The target was the PTS family galactitol (Gat) porter component IIA from the Terrabacteria group, or possibly one domain of it.

Target sequence: MYDSLFNKDLINLNAQATDSTSLFDLIGRDAQEKGFAGKGYIEGLIKREKAYPTGLVFPNISLALPHVDPEFVEKPFIYVARTTQLLDWLQMGDSQNMQTENFLFLGIKEPSAQVGLLADIIAAFKDETFVEQFLASETTDKMSQLLVNKFSHVKA

Starting binder sequence: SEEEPVELILELLMEDDEIRYYFLLLAQWYQSGELTEEEVVEAIKEYFKEKGLDERVLEVIKKVFFKAAEENFFKVFYDRDALKEAVEKILQ

Computed backbone of the complex, before any changes:
């Protein structure tokens, strides 16, 4: 069920951005052009991340999960971005300063139906073996296959 | 008579980054209006379904969650003393 969310056209492993605003513009325009994100998506990312930081700090990786209100999403998706430099970010819950180059932009259209996926994503990035595979995936084909394999299985 | 539900709840909510981040995400979606109170309750119940929690422990976890969300006090999940105090109040 989740494999439809991981599209290799929604992977940018060489995202050139210097801050959250430039990253949101870069990824958001691409998601809009490809028909996944609607009008207001970029502004929604900026506003929501400021109000509700999404940074996650795990022992073997730090990442963020930028997302917007469902009204700005046309089709459900996950857009994987890896920036060419570490960006300053804020940790979820306490706004502690952190840095990351890893981002999963979430296209959430039905929050109550998709909250389980977020639990699975969080659990995966705590797993050292998955993180090693994620960091070793340097092409869109390898990254797409890793994510589809990890998240496409029906939960027992 | 020998159960220590305070320590179990602290362990669940403080020492497991996975559970903490999931709760913080639920709180964000609750405060933004994307999840109703009932949907949050169901998500919490589903998340802990396989952990075999006593119903009383689950009720305390839910009360801590909604208190933190209502007070915009997400930092409680990073503050063991504050969390312990909140849990103890609910249990008394």
């Amino acid at each position: 069920m989740y494999d439809s969310l991981f599209n290799k056209d929604l992977i940018n492993l060489n995202a050139q951005a210097t801050d959250s605003t430039s990253l949101f513009d870069l990824i958001g325009r691409d998601a809009q052009e490809k028909g996944f994100a609607g009008k207001g998506y970029i502004e929604g990312l900026i506003k929501r991340e400021k109000a509700y930081p999404t940074g996650l700090v795990f022992p073997n990786i730090s990442l963020a999960l930028p997302h917007v209100d469902p009204e700005f999403v046309e089709k459900p998706f996950i857009y994987v971005a890896r920036t060419t430099q570490l960006l300053d970010w804020l940790q979820m819950g306490d706004s502690q300063n952190m840095q990351t180059e890893n981002f999963l932009f979430l296209g959430i259209k039905e929050p109550s139906a998709q909250v389980g996926l977020l639990a699975d994503i969080i659990a995966a990035f705590k797993d050292e073996t998955f993180v090693e595979q994620f960091l070793a995936s340097e092409t869109t084909d390898k990254m797409s296959q890793l994510l589809v394999n990890k998240f496409s299985h029906v939960k027992a | 008579s020998e159960e220590e539900p305070v320590e179990l709840i602290l362990e669940l909510l403080m020492e497991d980054d996975e559970i903490r981040y999931y709760f913080l995400l639920l709180a964000q979606w609750y405060q933004s209006g994307e999840l109703t109170e009932e949907e949050v309750v169901e998500a919490i119940k589903e998340y802990f379904k396989e952990k075999g929690l006593d119903e009383r422990v689950l009720e305390v976890i839910k009360k801590v969650f909604f208190k933190a969300a209502e007070e915009n006090f997400f930092k409680v999940f990073y503050d063991r003393d504050a969390l312990k105090e909140a849990v103890e109040k609910i249990l008394q």

All structures and binding effects described here were computed rather than measured, and they may be mistaken.

The first variant combined E18D and E34D, and the modelled interaction stayed about the same. In the binder's second helix, Asp18 still lay against the target's Ile122 and Ala123 and added a salt bridge to Lys126. In the following loop, Asp34 retained a salt bridge to the target's Arg48 but remained near the like-charged Asp69. Shortening both acids preserved their chemistry, and the starting sequence remained the working design.

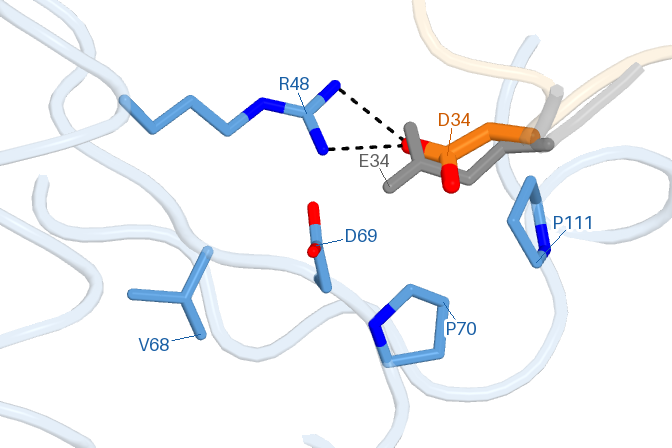
E34D near the target's Arg48, Asp69 and Pro111, with the old side chain gray, the new one orange and target residues blue. Here and below, any dashes link polar atoms that lie close in one sampled model; some don't hold up in repeat predictions, and the text doesn't count them.

With L25I, L26Q, E39K and Y78Q, the modelled interaction became much weaker. No reliable bound arrangement emerged. The binder's Leu25 had rested on the target's Met92, Leu118 and Ile122, while Tyr78, in the fifth helix, had covered Gln91, Gly93 and Asp94 and hydrogen-bonded to the Met92 backbone. Disturbing either patch could have been costly, but their effects could not be separated.

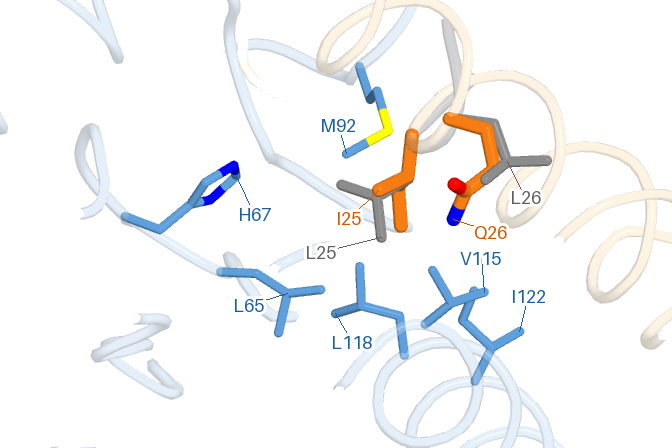
L25I and L26Q with the target's Met92, Val115, Leu118 and Ile122.

Y21D, L25R, Q31P and Y78W also weakened the modelled interaction greatly. The binder's position on the target became uncertain. Its Tyr21 and Leu25 had faced a largely nonpolar surface, including the target's Leu56, Phe58 and Ile122, where charges would probably be expensive to bury. Proline may also have distorted the end of the binder's second helix.

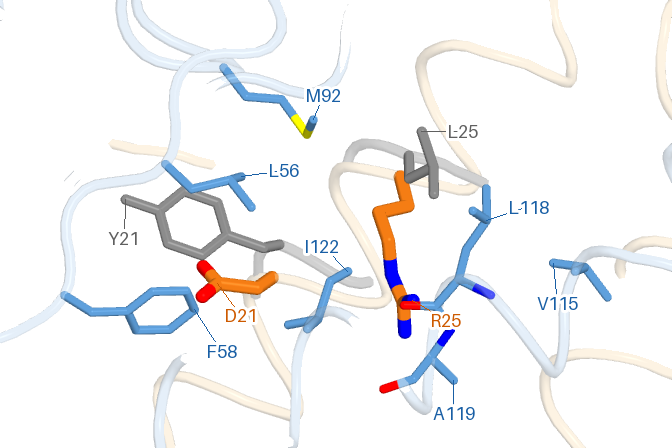
Y21D and L25R, laid onto the earlier design's pose, near the target's Leu56, Phe58, Leu118 and Ile122.

The next variant carried E34Y, L35Y, A43P and F74Y, and its modelled interaction was far weaker. The binder's Tyr34 and Tyr35 hydrogen-bonded to the target's backbone at Val68 and Pro111, respectively, but the salt bridge to Arg48 disappeared, as did the contact of binder Tyr47 with target Ala119. Proline, which lacks a backbone amide hydrogen, may have disrupted the binder's third helix enough to outweigh the new bonds.

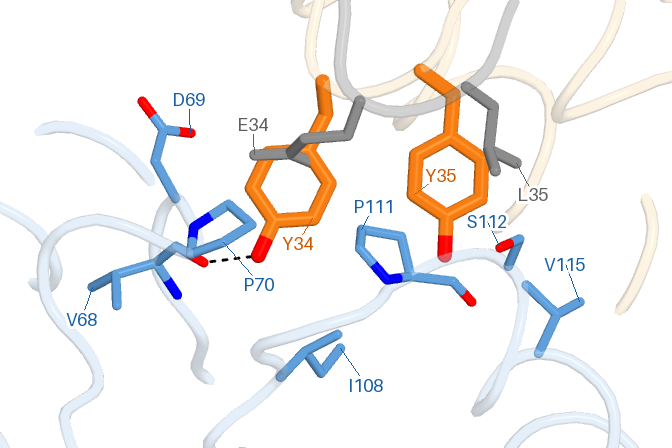
E34Y and L35Y beside the target's Val68, Pro70, Pro111 and Val115.

A much weaker modelled interaction followed L24Y, L26R, E34D and A43D. There was no dependable complex to inspect. E34D had been tolerated earlier, so suspicion fell on the others. The binder's Leu24 had fitted against the target's Met92 and Gly93, where tyrosine might be too bulky, and positions 26 and 43 now carried charges close to the target's nonpolar Val115.

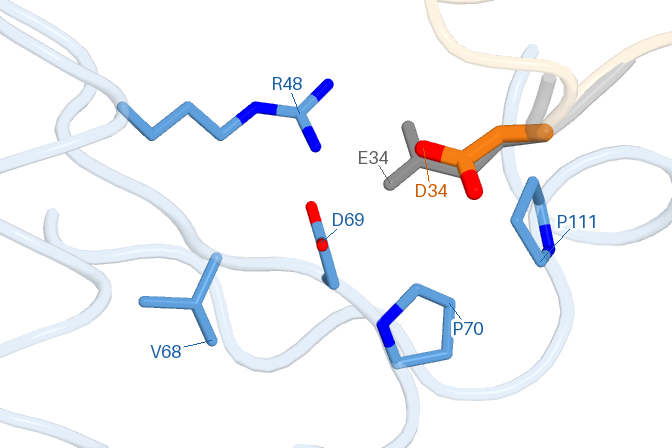
E34D, laid onto the earlier design's pose, near the target's Arg48 and Asp69.

E18A, Y21A, E34M and F74E together left the modelled interaction essentially unchanged. The binder's Tyr21 had made broad contacts, including hydrogen bonds to the target's Gln91 and Val57 backbone, whereas alanine reached only Ile122. Meanwhile, binder Met34 settled against the target's His67, Pro70, Ile108 and Pro111, and binder Glu74 hydrogen-bonded to the backbone of target Asp94. These gains may have offset the loss, and Tyr21 was evidently dispensable in this combination.

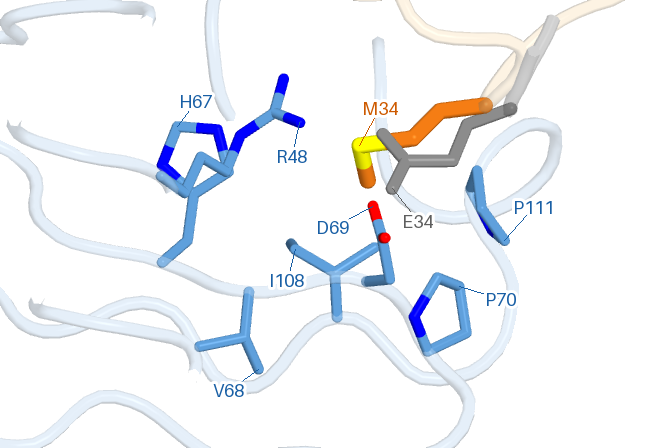
E34M among the target's His67, Pro70, Ile108 and Pro111.

Pairing Y22F with E34N made little difference to the modelled interaction. The binder's Phe22 met the target's Val115 and Ala119 as tyrosine had, suggesting that the hydroxyl was unnecessary. Binder Asn34 gave up the salt bridge to the target's Arg48 but replaced a likely repulsion from Asp69 with a hydrogen bond, a seemingly even trade.

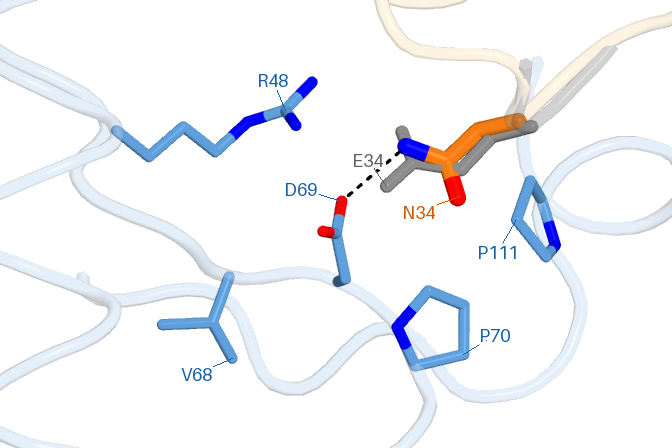
E34N near the target's Arg48, Asp69 and Pro111.

After Q31H and L35F, the modelled interaction was about as strong as before. The binder's His31 added a hydrogen bond to the target's Tyr52, and Phe35 extended its reach from Pro111 and Ser112 to Val115. However, binder Trp29 lost its packing against target His67, so the changes may simply have redistributed contacts. The starting sequence was still the working design.

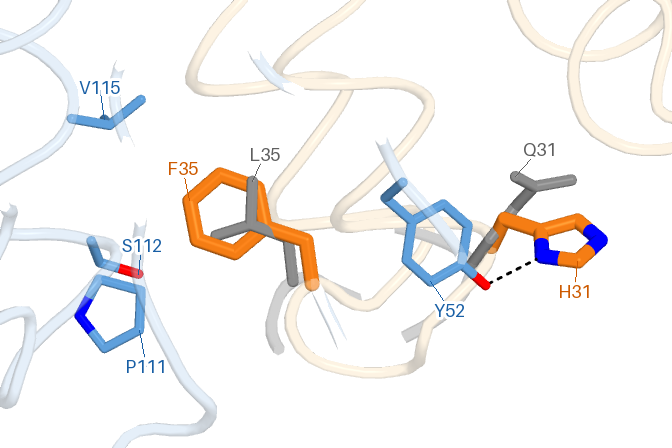
L35F and Q31H with the target's Tyr52, Pro111, Ser112 and Val115.

E18A, Q28D, W29L and E39D made the modelled interaction weaker. The binder's Trp29 had spanned the target's His67, Ile108, Pro111, Val115 and Leu118, but leucine only grazed the surface, and Ala18 also made little contact. Binder Asp28 gained a salt bridge to the target's Arg48 and a hydrogen bond to His67. The combined losses along the second helix may have outweighed this gain.

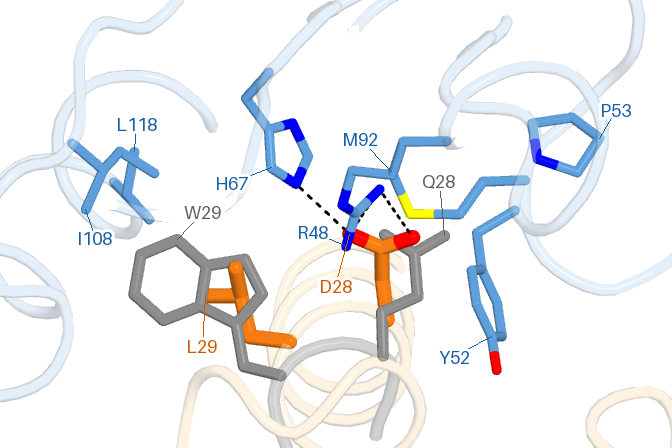
W29L and Q28D near the target's Arg48, His67, Ile108 and Leu118.

When D17P was combined with Q28D, the modelled interaction grew stronger. The binder's Gln28 had hydrogen-bonded to the backbone of target Pro53; aspartate instead engaged Arg48 and His67 while staying against Tyr52, this time with its neighbour Trp29 intact. Binder Pro17 kept a contact with target Phe58 and sat at the start of the second helix, where proline is readily accommodated. Binder Glu18 also gained a salt bridge to target Lys126. Charge pairing and a steadier helix start could both have helped, and this variant became the working design.

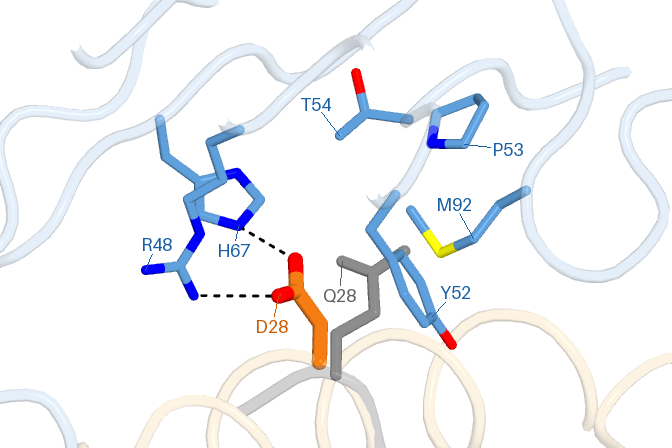
Q28D with the target's Arg48, Tyr52 and His67.

On that background, Y21H, Y22F, L26F and W29F weakened the modelled interaction sharply. The binder's His21 kept the hydrogen bond to the target's Val57 backbone but lost Gln91, and Phe22 only brushed Ala119 and Ile122. Binder Phe26 and Phe29 both reached the target's Leu118, while the backbone hydrogen bond from binder Leu24 to target Tyr52 disappeared. Changing so many rings on one helix may have spoiled its fit, although the contacts did not fully explain so large a decline.

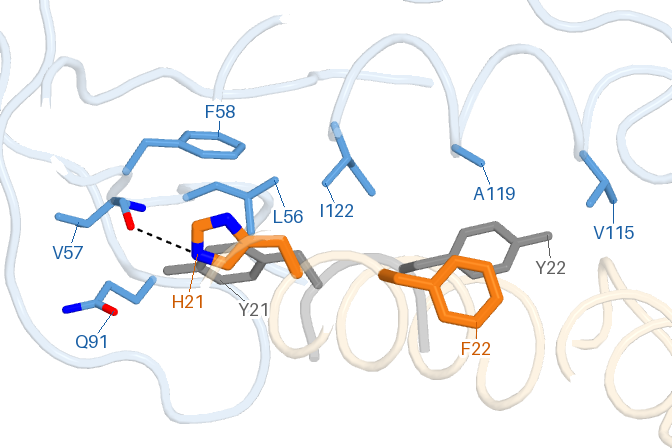
Y21H and Y22F near the target's Val57, Gln91, Ala119 and Ile122.

D16N, Y22F, A27I and E34G produced a stronger modelled interaction. The binder's Asn16 replaced a salt bridge to the target's Lys126 with a hydrogen bond, Phe22 lay on Val115 and Ala119, and Ile27, like alanine before it, scarcely met Tyr52. Glycine at binder position 34 removed an acid from beside the target's Asp69, while binder Asp28 was available to pair with Arg48. Relief of repulsion was plausible, though no substitution was isolated. All four were carried into the working design.

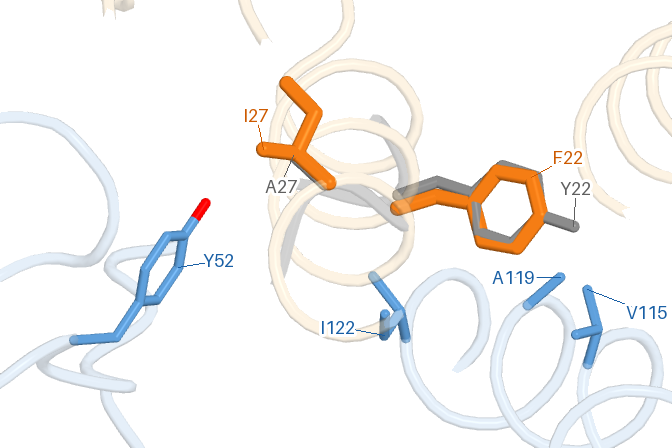
Y22F and A27I with the target's Tyr52, Val115 and Ala119.

The modelled interaction held roughly level with M14I and W29L. Binder position 14, in the first helix, had no persistent target contact with either residue. Leucine at position 29 gave up tryptophan's packing against the target's Ile108, Pro111, Val115 and Leu118. The contacts did not explain this tolerance, but it showed that the large ring was not always required. Neither substitution was kept.

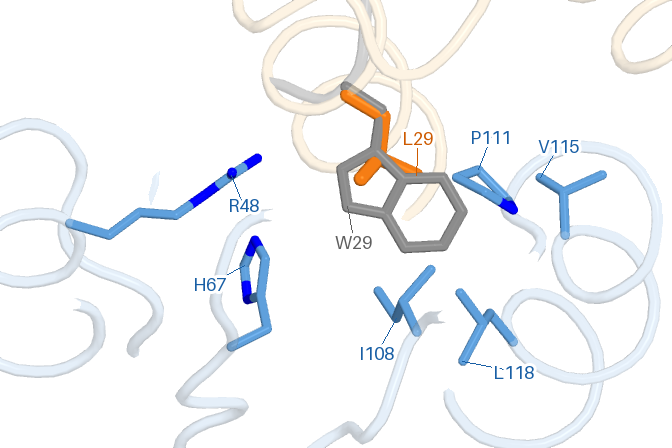
W29L near the target's Ile108, Pro111, Val115 and Leu118.

With I27V, S32D, L35F and F74Y, the modelled interaction weakened. The binder's Asp32 formed a salt bridge to the target's Arg48 but sat near Asp69, possibly restoring the repulsion removed at position 34. Binder Phe35 reached the same residues as leucine, Tyr74 lost contact with target Gly93, and Tyr21 lost its hydrogen bond to target Gln91. The working design was retained.

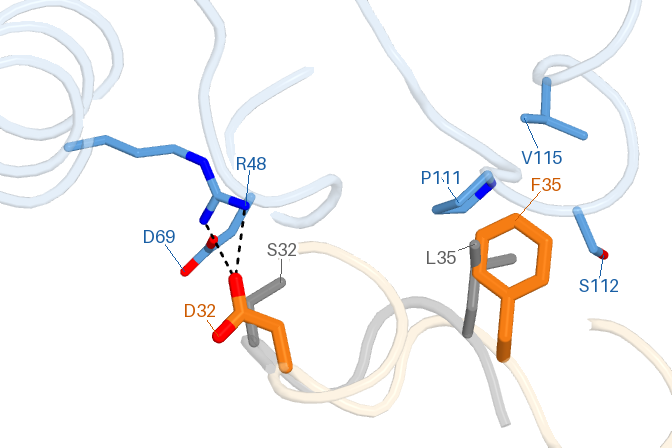
L35F and S32D near the target's Arg48, Asp69, Pro111 and Val115.

E18L, E39S, E46R and Y78W left the modelled interaction much weaker. Leucine at binder position 18 could not keep the salt bridge to the target's Lys126, and Trp78 lost tyrosine's contact with Gln91 and its hydrogen bond to the Met92 backbone. New hydrogen bonds from binder Ser39 to target Ser112, and from binder Arg46 to the backbone of target Val154, apparently did not compensate.

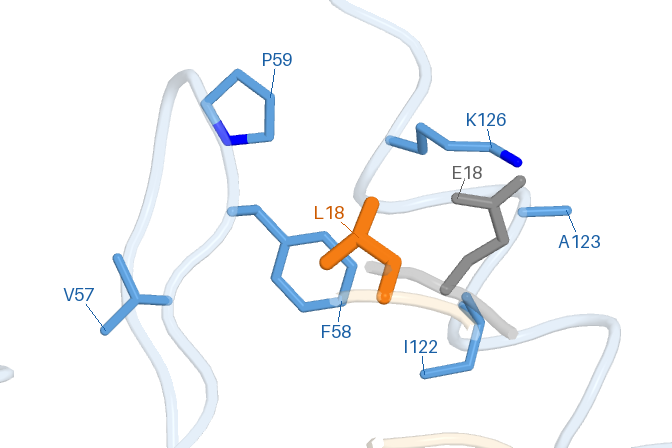
E18L with the target's Phe58, Ile122 and Lys126.

A large weakening of the modelled interaction came with Y21L, F22L, E46K and Y78M. The binder's Leu21 touched the target's Leu56 and Ile122 but lacked both of tyrosine's hydrogen bonds, Leu22 lost Ala119, and Met78 made no lasting contact. Binder Lys46 merely skimmed target Ala113. Removing three aromatic side chains together probably stripped away too much complementary surface.

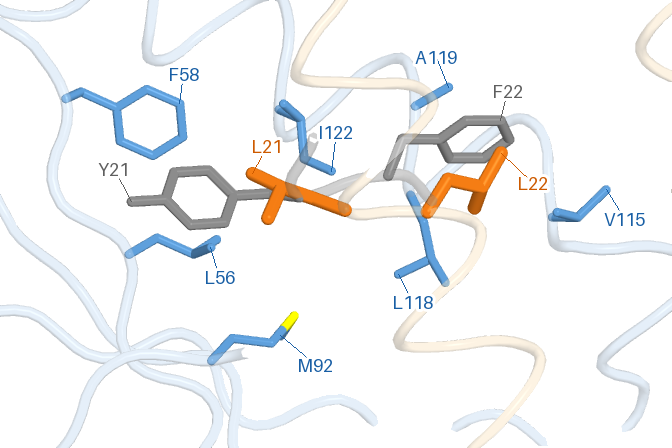
Y21L and F22L near the target's Leu56, Phe58, Val115 and Ala119.

The best design overall carried D16N, D17P, Y22F, A27I, Q28D and E34G. Its modelled interaction was far stronger than that of the starting binder, and its interface was predicted with confidence.

Final binder sequence: SEEEPVELILELLMENPEIRYFFLLLIDWYQSGGLTEEEVVEAIKEYFKEKGLDERVLEVIKKVFFKAAEENFFKVFYDRDALKEAVEKILQ

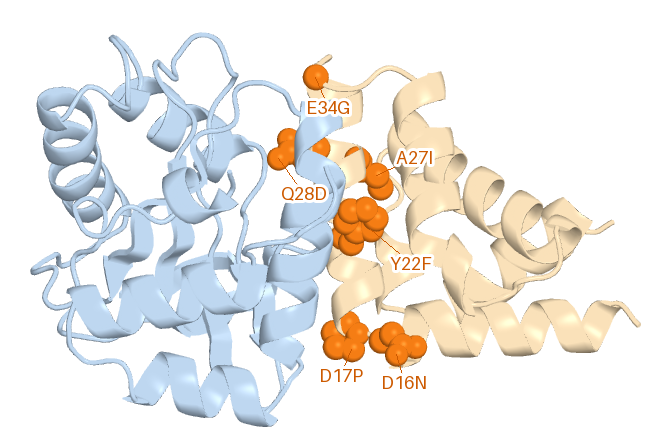
The final complex, with the target pale blue, the binder pale orange and side chains that differ from the start as orange spheres.

The predictions favored a binder whose second helix presented nonpolar side chains to the target's Val115, Leu118 and Ala119, using Phe22, Leu25, Leu26 and Trp29, with Leu24 against target Met92. Polar partners flanked this patch: binder Asp28 for the target's Arg48 and His67, and Asn16 and Glu18 for Lys126, with Pro17 starting the helix. Tyrosines at binder positions 21 and 78 supplied both packing and hydrogen bonds around the target's Val57, Gln91 and Met92. Tyr21 and Trp29 could each be replaced in one combination, whereas every variant that altered Leu25 or Tyr78 was predicted to bind much more weakly, always alongside other substitutions. The predictions argued against charges facing the nonpolar patch, proline within helices and replacing several aromatic residues at once. They also tentatively favored pairing with the target's Arg48 from position 28, leaving positions 32 and 34, near its Asp69, uncharged.